The target is an HIT domain-containing protein from Candidatus Vogelbacteria.

Target sequence: MHVNINHGRPGQYEKLLGQIKNDGVCPFCQKNLPKYHKPPILKENGGWLVTINQNPYSGSKYHFLIIHKRHIENIKQIKTSEWSDLKKIIDWTTKKFAIPGGSFLLRFGDTEYTGASVTHLHCHIISGIKRNTNKKTISARVGYKK

Starting binder sequence: MPAAERRLDELNEEQKEAALEAYAEWLADLISKSDIPYQYVEELARGFLSPEDARRVLERMRRLRA

Co-folded model of the target and the binder:
Amino acid sequence: MHVNINHGRPGQYEKLLGQIKNDGVCPFCQKNLPKYHKPPILKENGGWLVTINQNPYSGSKYHFLIIHKRHIENIKQIKTSEWSDLKKIIDWTTKKFAIPGGSFLLRFGDTEYTGASVTHLHCHIISGIKRNTNKKTISARVGYKK
Amino acid sequence: MPAAERRLDELNEEQKEAALEAYAEWLADLISKSDIPYQYVEELARGFLSPEDARRVLERMRRLRA
Repeated sequence: MHVNINHGRPGQYEKLLGQIKNDGVCPFCQKNLPKYHKPPILKENGGWLVTINQNPYSGSKYHFLIIHKRHIENIKQIKTSEWSDLKKIIDWTTKKFAIPGGSFLLRFGDTEYTGASVTHLHCHIISGIKRNTNKKTISARVGYKK
Repeated sequence: MPAAERRLDELNEEQKEAALEAYAEWLADLISKSDIPYQYVEELARGFLSPEDARRVLERMRRLRA
């Protein structure tokens, strides 16, 4: 199962995930990505590509996806050389968009533990605004608790 | 389904026009379905498009929202 509908955010994400589930494919594999993903591929480096998340977390100013070109699902499947390539694409992204601060998130492995909607390994770069008096934050699921 | 193009500089003129239209549609949809400020969308577009292409895409996006 490449997409877990129970892990998706409600609303617009629900429609996209339903379409992908009906098609029975991995939406992040390179042959399928153009079918479901409208934003451009911004950069490729080694085994990675970076694009814009068309379903950003609420409140984010920027939300990028860095997708591994191979269909891998666990962090241990990332080759040592691919970590250096990942650093380069992160550096490129943060410089290109002048991101003064943000969060890097990589959920890996069994999605019953992580809550990720897509099993194909991918990373997030998420950035909002400078802290203000409202102190409102961007939320992301990282796991399940009792 | 429209293909996500790898890079605009790899496209012929017809493919580029299709890509810019797809970006305008995506950005219009993004604004309609989220609380993202218009200025953030403008900054995003200028981050991956030339100044001329960004103006074209943002103008089309606004017309789609009208």

All structures and binding changes described here come from computational modelling, not from measurement.

## Mutant 1

L30F and G47N, made in the starting binder as the first template, are predicted to destabilize the complex severely. In the template, L30 in helix 2 rests on target P56, and G47 in helix 3 grazes target K96 and F97. The mutant cannot be placed reliably on the target, so the effect cannot be traced to either mutation.

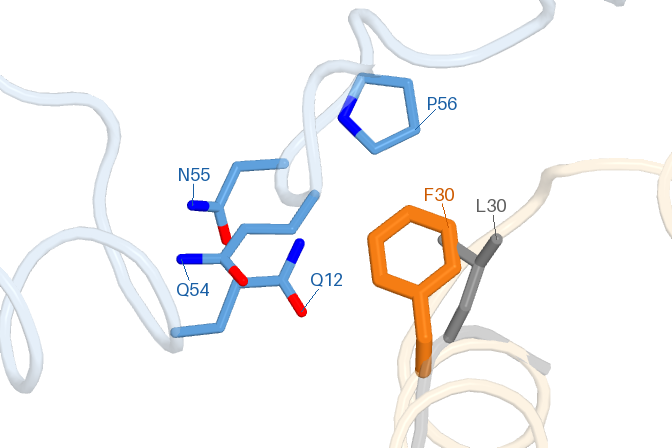
L30F, overlaid on the template's pose, is shown with target Q12, Q54, N55 and P56, with the old side chain gray, the new one orange and target residues blue. In every panel, a dashed line is a polar contact in that particular model; a bond that most other predictions lack is treated as absent in the text.

## Mutant 2

The E5M/Y40D mutant ranks worse than the template. In helix 1, methionine extends a marginal contact with target I41 into packing against L33, P34, H37 and I41. In helix 3, the short aspartate keeps the tyrosine's contact with target K61 but loses I129. Losing the ring may outweigh the added packing.

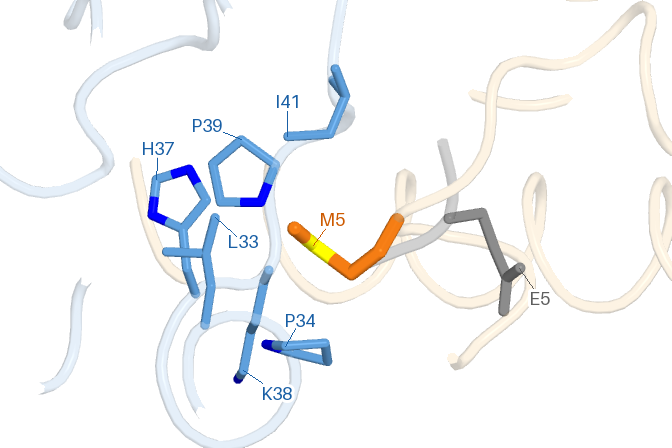
E5M is shown with target L33, P34, H37 and I41.

## Mutant 3

R6M with F48H is strongly disfavored by the calculation, and no dependable pose emerges. R6 only brushes target I41, whereas F48 in helix 3 covers the nonpolar target residues P40, L42 and I52. A more polar histidine may suit this patch poorly, although its effect is not isolated.

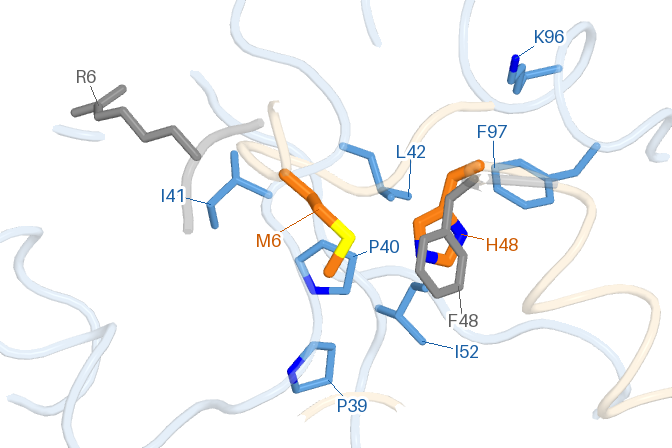
F48H and R6M, overlaid on the template's pose, are shown with target P40, I41, L42 and I52.

## Mutant 4

With S34H and I36Y, the design is expected to be a stronger binder. S34 in helix 2 has no persistent contact, but histidine lies against target N55 and P56. In the following loop, isoleucine only skims target S60, whereas tyrosine packs against P56 and K61 and hydrogen-bonds to S60, including its backbone. Polar rings plausibly suit this site by combining packing with hydrogen bonding.

The pose also shifts, forming a salt bridge from binder R7 to target E44 and breaking one from binder E43 to target K61. This mutant becomes the template.

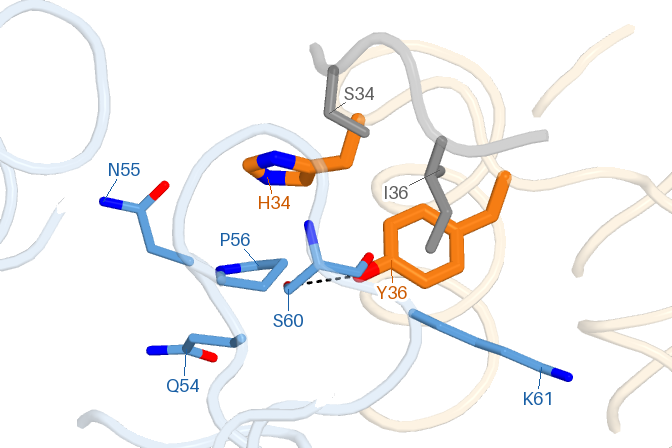
I36Y and S34H are shown with target N55, P56, S60 and K61.

## Mutant 5

For R7H and Y40R, the predicted effect is strongly negative. Histidine in helix 1 gives up both the salt bridge to target E44 and the packing on I41. R40 still touches target K61 but loses Y62, and its hydrogen bond moves from the K61 backbone to that of S60. Binder Y36 also loses a hydrogen bond to target S60. Either mutation could account for the decline.

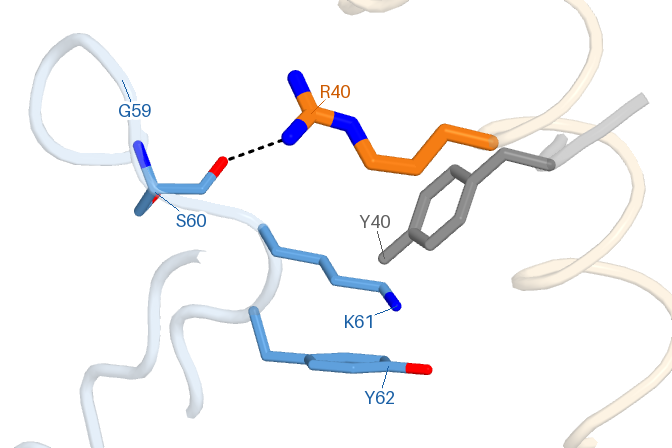
Y40R is shown with target S60, K61 and Y62.

## Mutant 6

Combining L30Y and L44Y gives a mutant that ranks far worse and has no trustworthy pose. The template's leucines sit against target P56 and I52, respectively. Bulkier tyrosines may fit these nonpolar contacts badly, but no reliable structure confirms this.

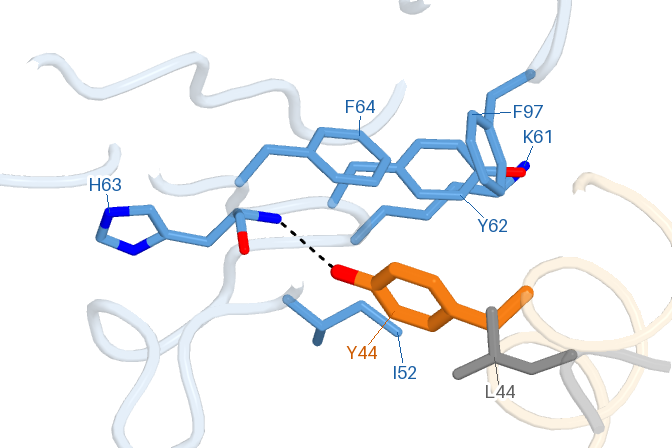
L44Y is shown with target I52, Y62 and F97.

## Mutant 7

The L30V/G47W mutant is expected to be a much weaker binder, and its placement is uncertain. The shorter valine may fail to reach target P56, or a rigid tryptophan may not fit where glycine lies beside target K96. Both larger and smaller replacements of L30 now accompany a lost pose, though always alongside another mutation.

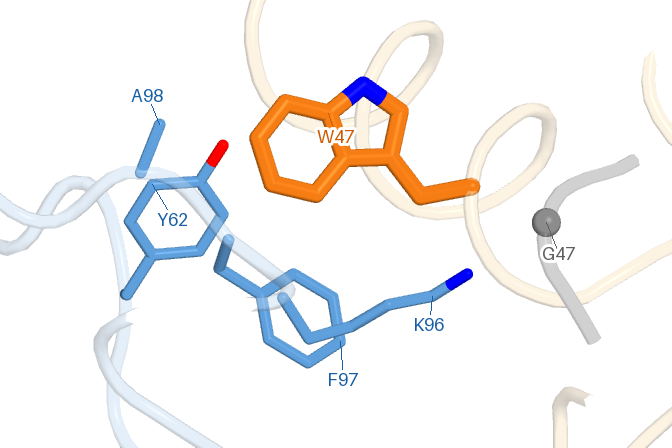
G47W is shown with target Y62, K96 and F97.

## Mutant 8

A4T and Y36N are predicted to destabilize the complex substantially. The pose shifts, and position 4 trades faint contacts with target P40 and I41 for equally faint ones with Q30, P34 and E44. Asparagine keeps none of the tyrosine's interactions with target P56, S60 and K61, suggesting that polarity without the ring's reach is insufficient.

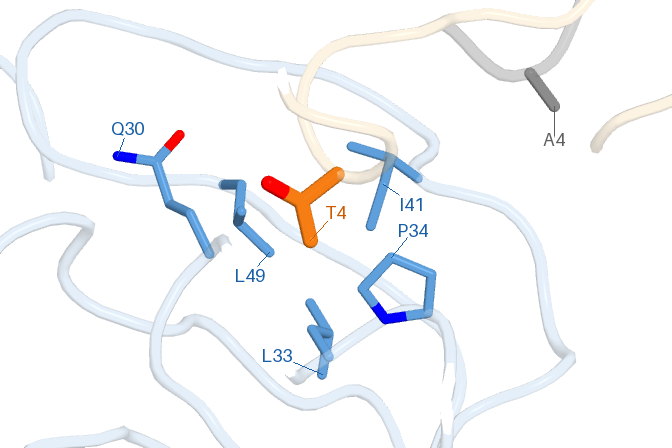
A4T is shown with target Q30, P34 and I41, with the previous binder overlaid on the new pose.

## Mutant 9

P2T with G47K is favored by the calculation. Near the N-terminus, threonine lightly touches target L42, W92 and K96, where proline has no lasting contact. K47 packs against target F97, a contact suited to its long, flexible aliphatic chain, and forms a backbone hydrogen bond with K96. Binder A3 also gains a backbone-to-backbone hydrogen bond with target L42, perhaps because removing proline frees the chain. Both mutations enter the template.

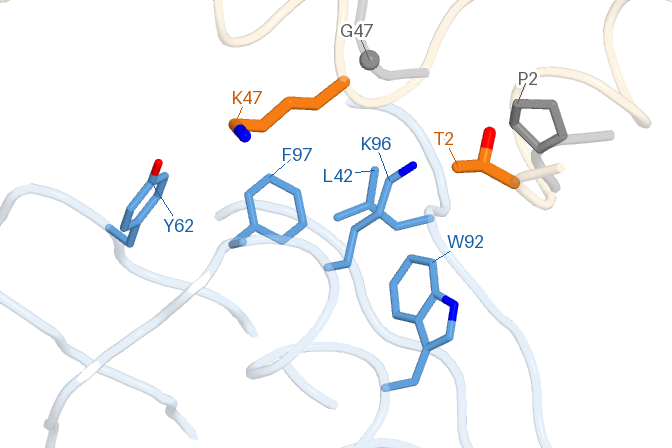
G47K and P2T are shown with target L42, W92, K96 and F97.

## Mutant 10

W26I and F48I leave the ranking essentially unchanged. In helix 2, I26 touches target K38 and P39 but loses the tryptophan's contacts with P40, I52 and Q54. I48 keeps target L42 and exchanges P40 for F97. New contacts elsewhere, including a restored salt bridge from binder E43 to target K61, may compensate. The template is retained.

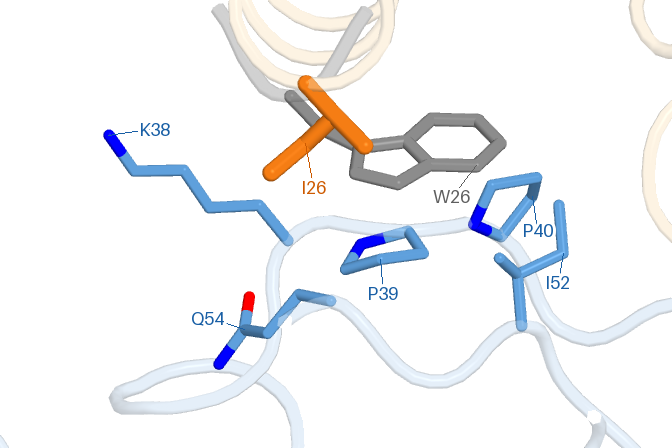
W26I is shown with target K38, P39, P40, I52 and Q54.

## Mutant 11

The predicted effect of Y36W and K47R is negative. Arginine reproduces the lysine's contacts with target K96 and F97. Tryptophan still packs against target P56 and K61 but lacks the tyrosine's hydroxyl and loses hydrogen bonding to S60. That loss is a plausible cause, although other contacts also rearrange.

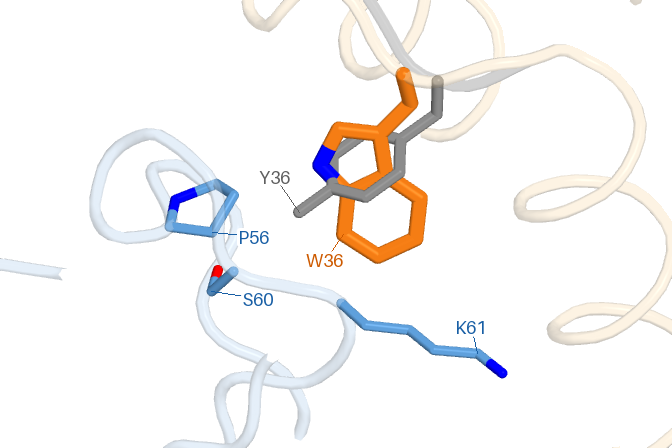
Y36W is shown with target P56, S60 and K61.

## Mutant 12

A4L together with F48W ranks far worse. L4 packs against target P40 but loses the alanine's backbone-to-backbone hydrogen bond with I41, perhaps because its bulk displaces the chain. W48 touches target P40 and L42 just as phenylalanine does, so the contacts reveal no cost from the larger ring.

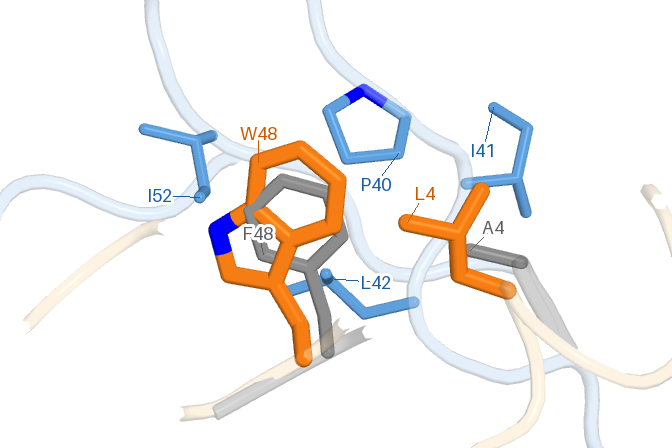
F48W and A4L are shown with target P40, I41, L42 and I52.

## Mutant 13

A22R and E25Q, both in helix 2, are predicted to stabilize the complex. Arginine packs against target K38, as alanine does, and glutamine replaces the glutamate's salt bridge to K38 with a hydrogen bond. These contacts do not explain the gain, but a neutral partner for K38 appears acceptable. The pair is carried forward into the template.

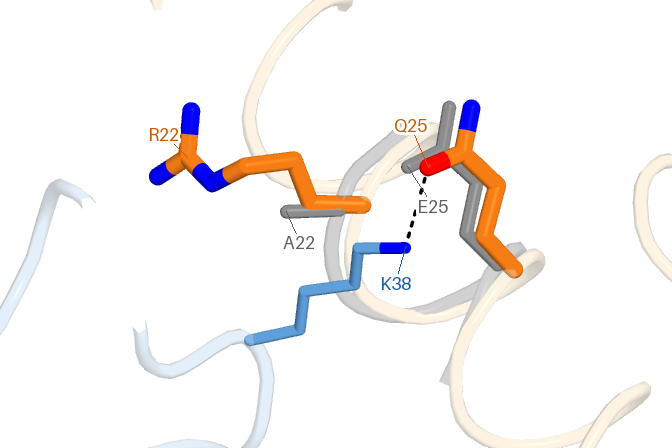
A22R and E25Q are shown with target K38.

## Mutant 14

Introducing A3K and D35G yields what is expected to be a weaker binder. K3 keeps the backbone hydrogen bond to target L42 and adds packing on I41. Loop position 35 has no stable contact before or after, but binder Y40 loses target Y62. Glycine might loosen the loop that precedes helix 3.

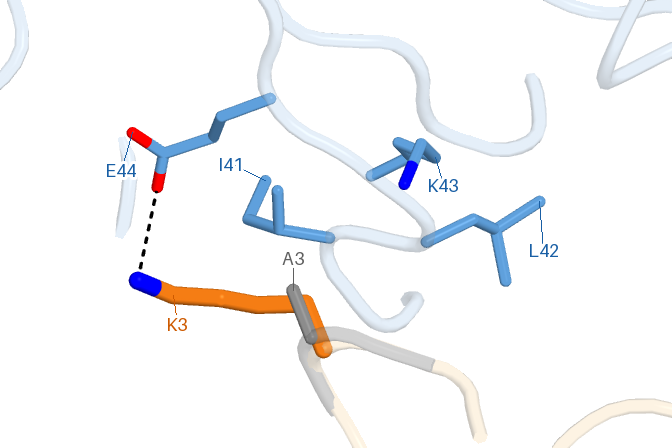
A3K is shown with target I41, L42 and K43.

## Mutant 15

The calculation disfavors A3Q with Y40P. Glutamine preserves the backbone hydrogen bond to target L42. Proline loses the tyrosine's packing on target K61 and Y62 and its hydrogen bond to the K61 backbone, and it may also distort helix 3. Position 40 is therefore the likelier cause.

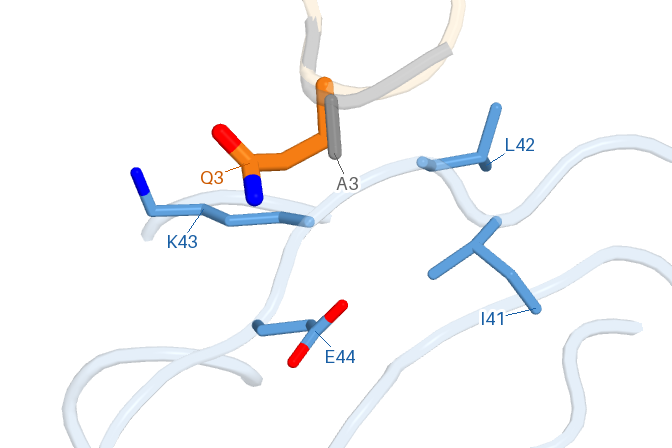
A3Q is shown with target I41, L42 and K43.

## Mutant 16

For K47M and F48Y, the predicted effect is large and negative. Methionine retains the interactions with target K96 and F97, and tyrosine adds target I52 to the contacts with P40 and L42. Binder T2 loses target W92, but the contacts otherwise explain little. A hydroxyl on a nonpolar patch, or removal of the lysine's charge, could be costly.

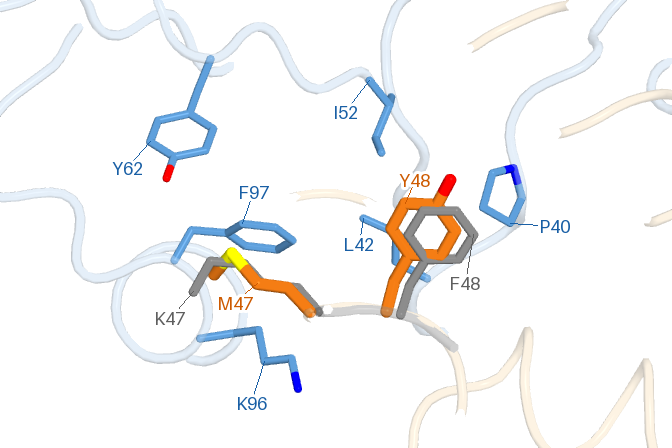
F48Y and K47M are shown with target P40, L42, I52, K96 and F97.

## Mutant 17

K33Q and L44E are expected to make a far weaker binder, with no reliable pose. In the template, K33 in helix 2 packs against and hydrogen-bonds to target Q12, while L44 contacts target I52. Placing a charge against isoleucine is a plausible liability, although the shorter residue at 33 may contribute.

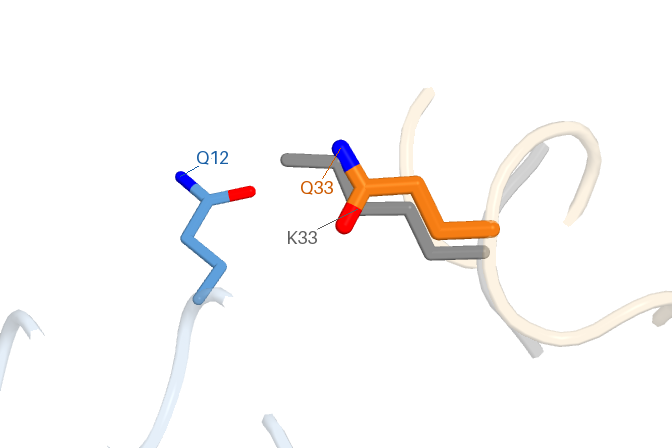
K33Q, overlaid on the template's pose, is shown with target Q12.

## Final design and target preferences

Mutant 13 is the best design overall. It carries P2T, A22R, E25Q, S34H, I36Y and G47K, ranks far better than the starting binder and has a confidently predicted interface.

Final binder sequence: MTAAERRLDELNEEQKEAALERYAQWLADLISKHDYPYQYVEELARKFLSPEDARRVLERMRRLRA

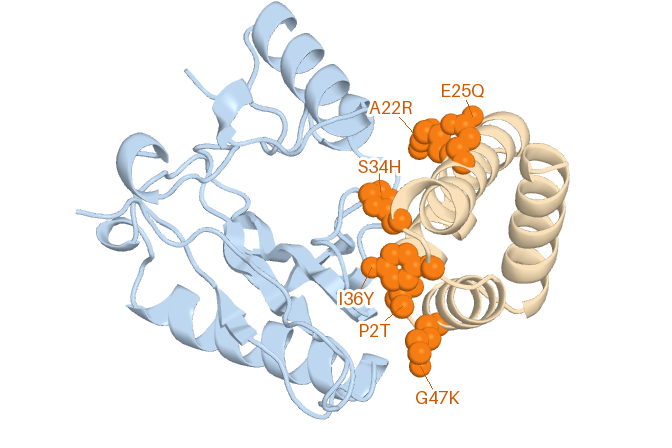
The final complex is shown with the target pale blue, the binder pale orange and side chains that differ from the start as orange spheres.

Because the mutations come in pairs, preferences at single positions are inferences. The predictions favor nonpolar side chains over target P40, L42, I52 and P56, supplied by binder Y23, W26, L30, L44 and F48. Isoleucines at 26 and 48 are tolerated together.

Along target Q54 to Y62, the predictions favor rings that can also hydrogen-bond: binder H34, Y36 and Y40. At the N-terminus, they favor T2 beside target W92 and alanines at 3 and 4, whose backbones pair with target L42 and I41. Long polar side chains complete the interface, with binder K47 at target K96 and F97, K33 at target Q12, and R22 and Q25 at target K38.

The predictions argue against replacing binder L30, L44, Y36 or Y40, against polar or larger rings at 48, and against bulk at 4 that may disturb backbone pairing.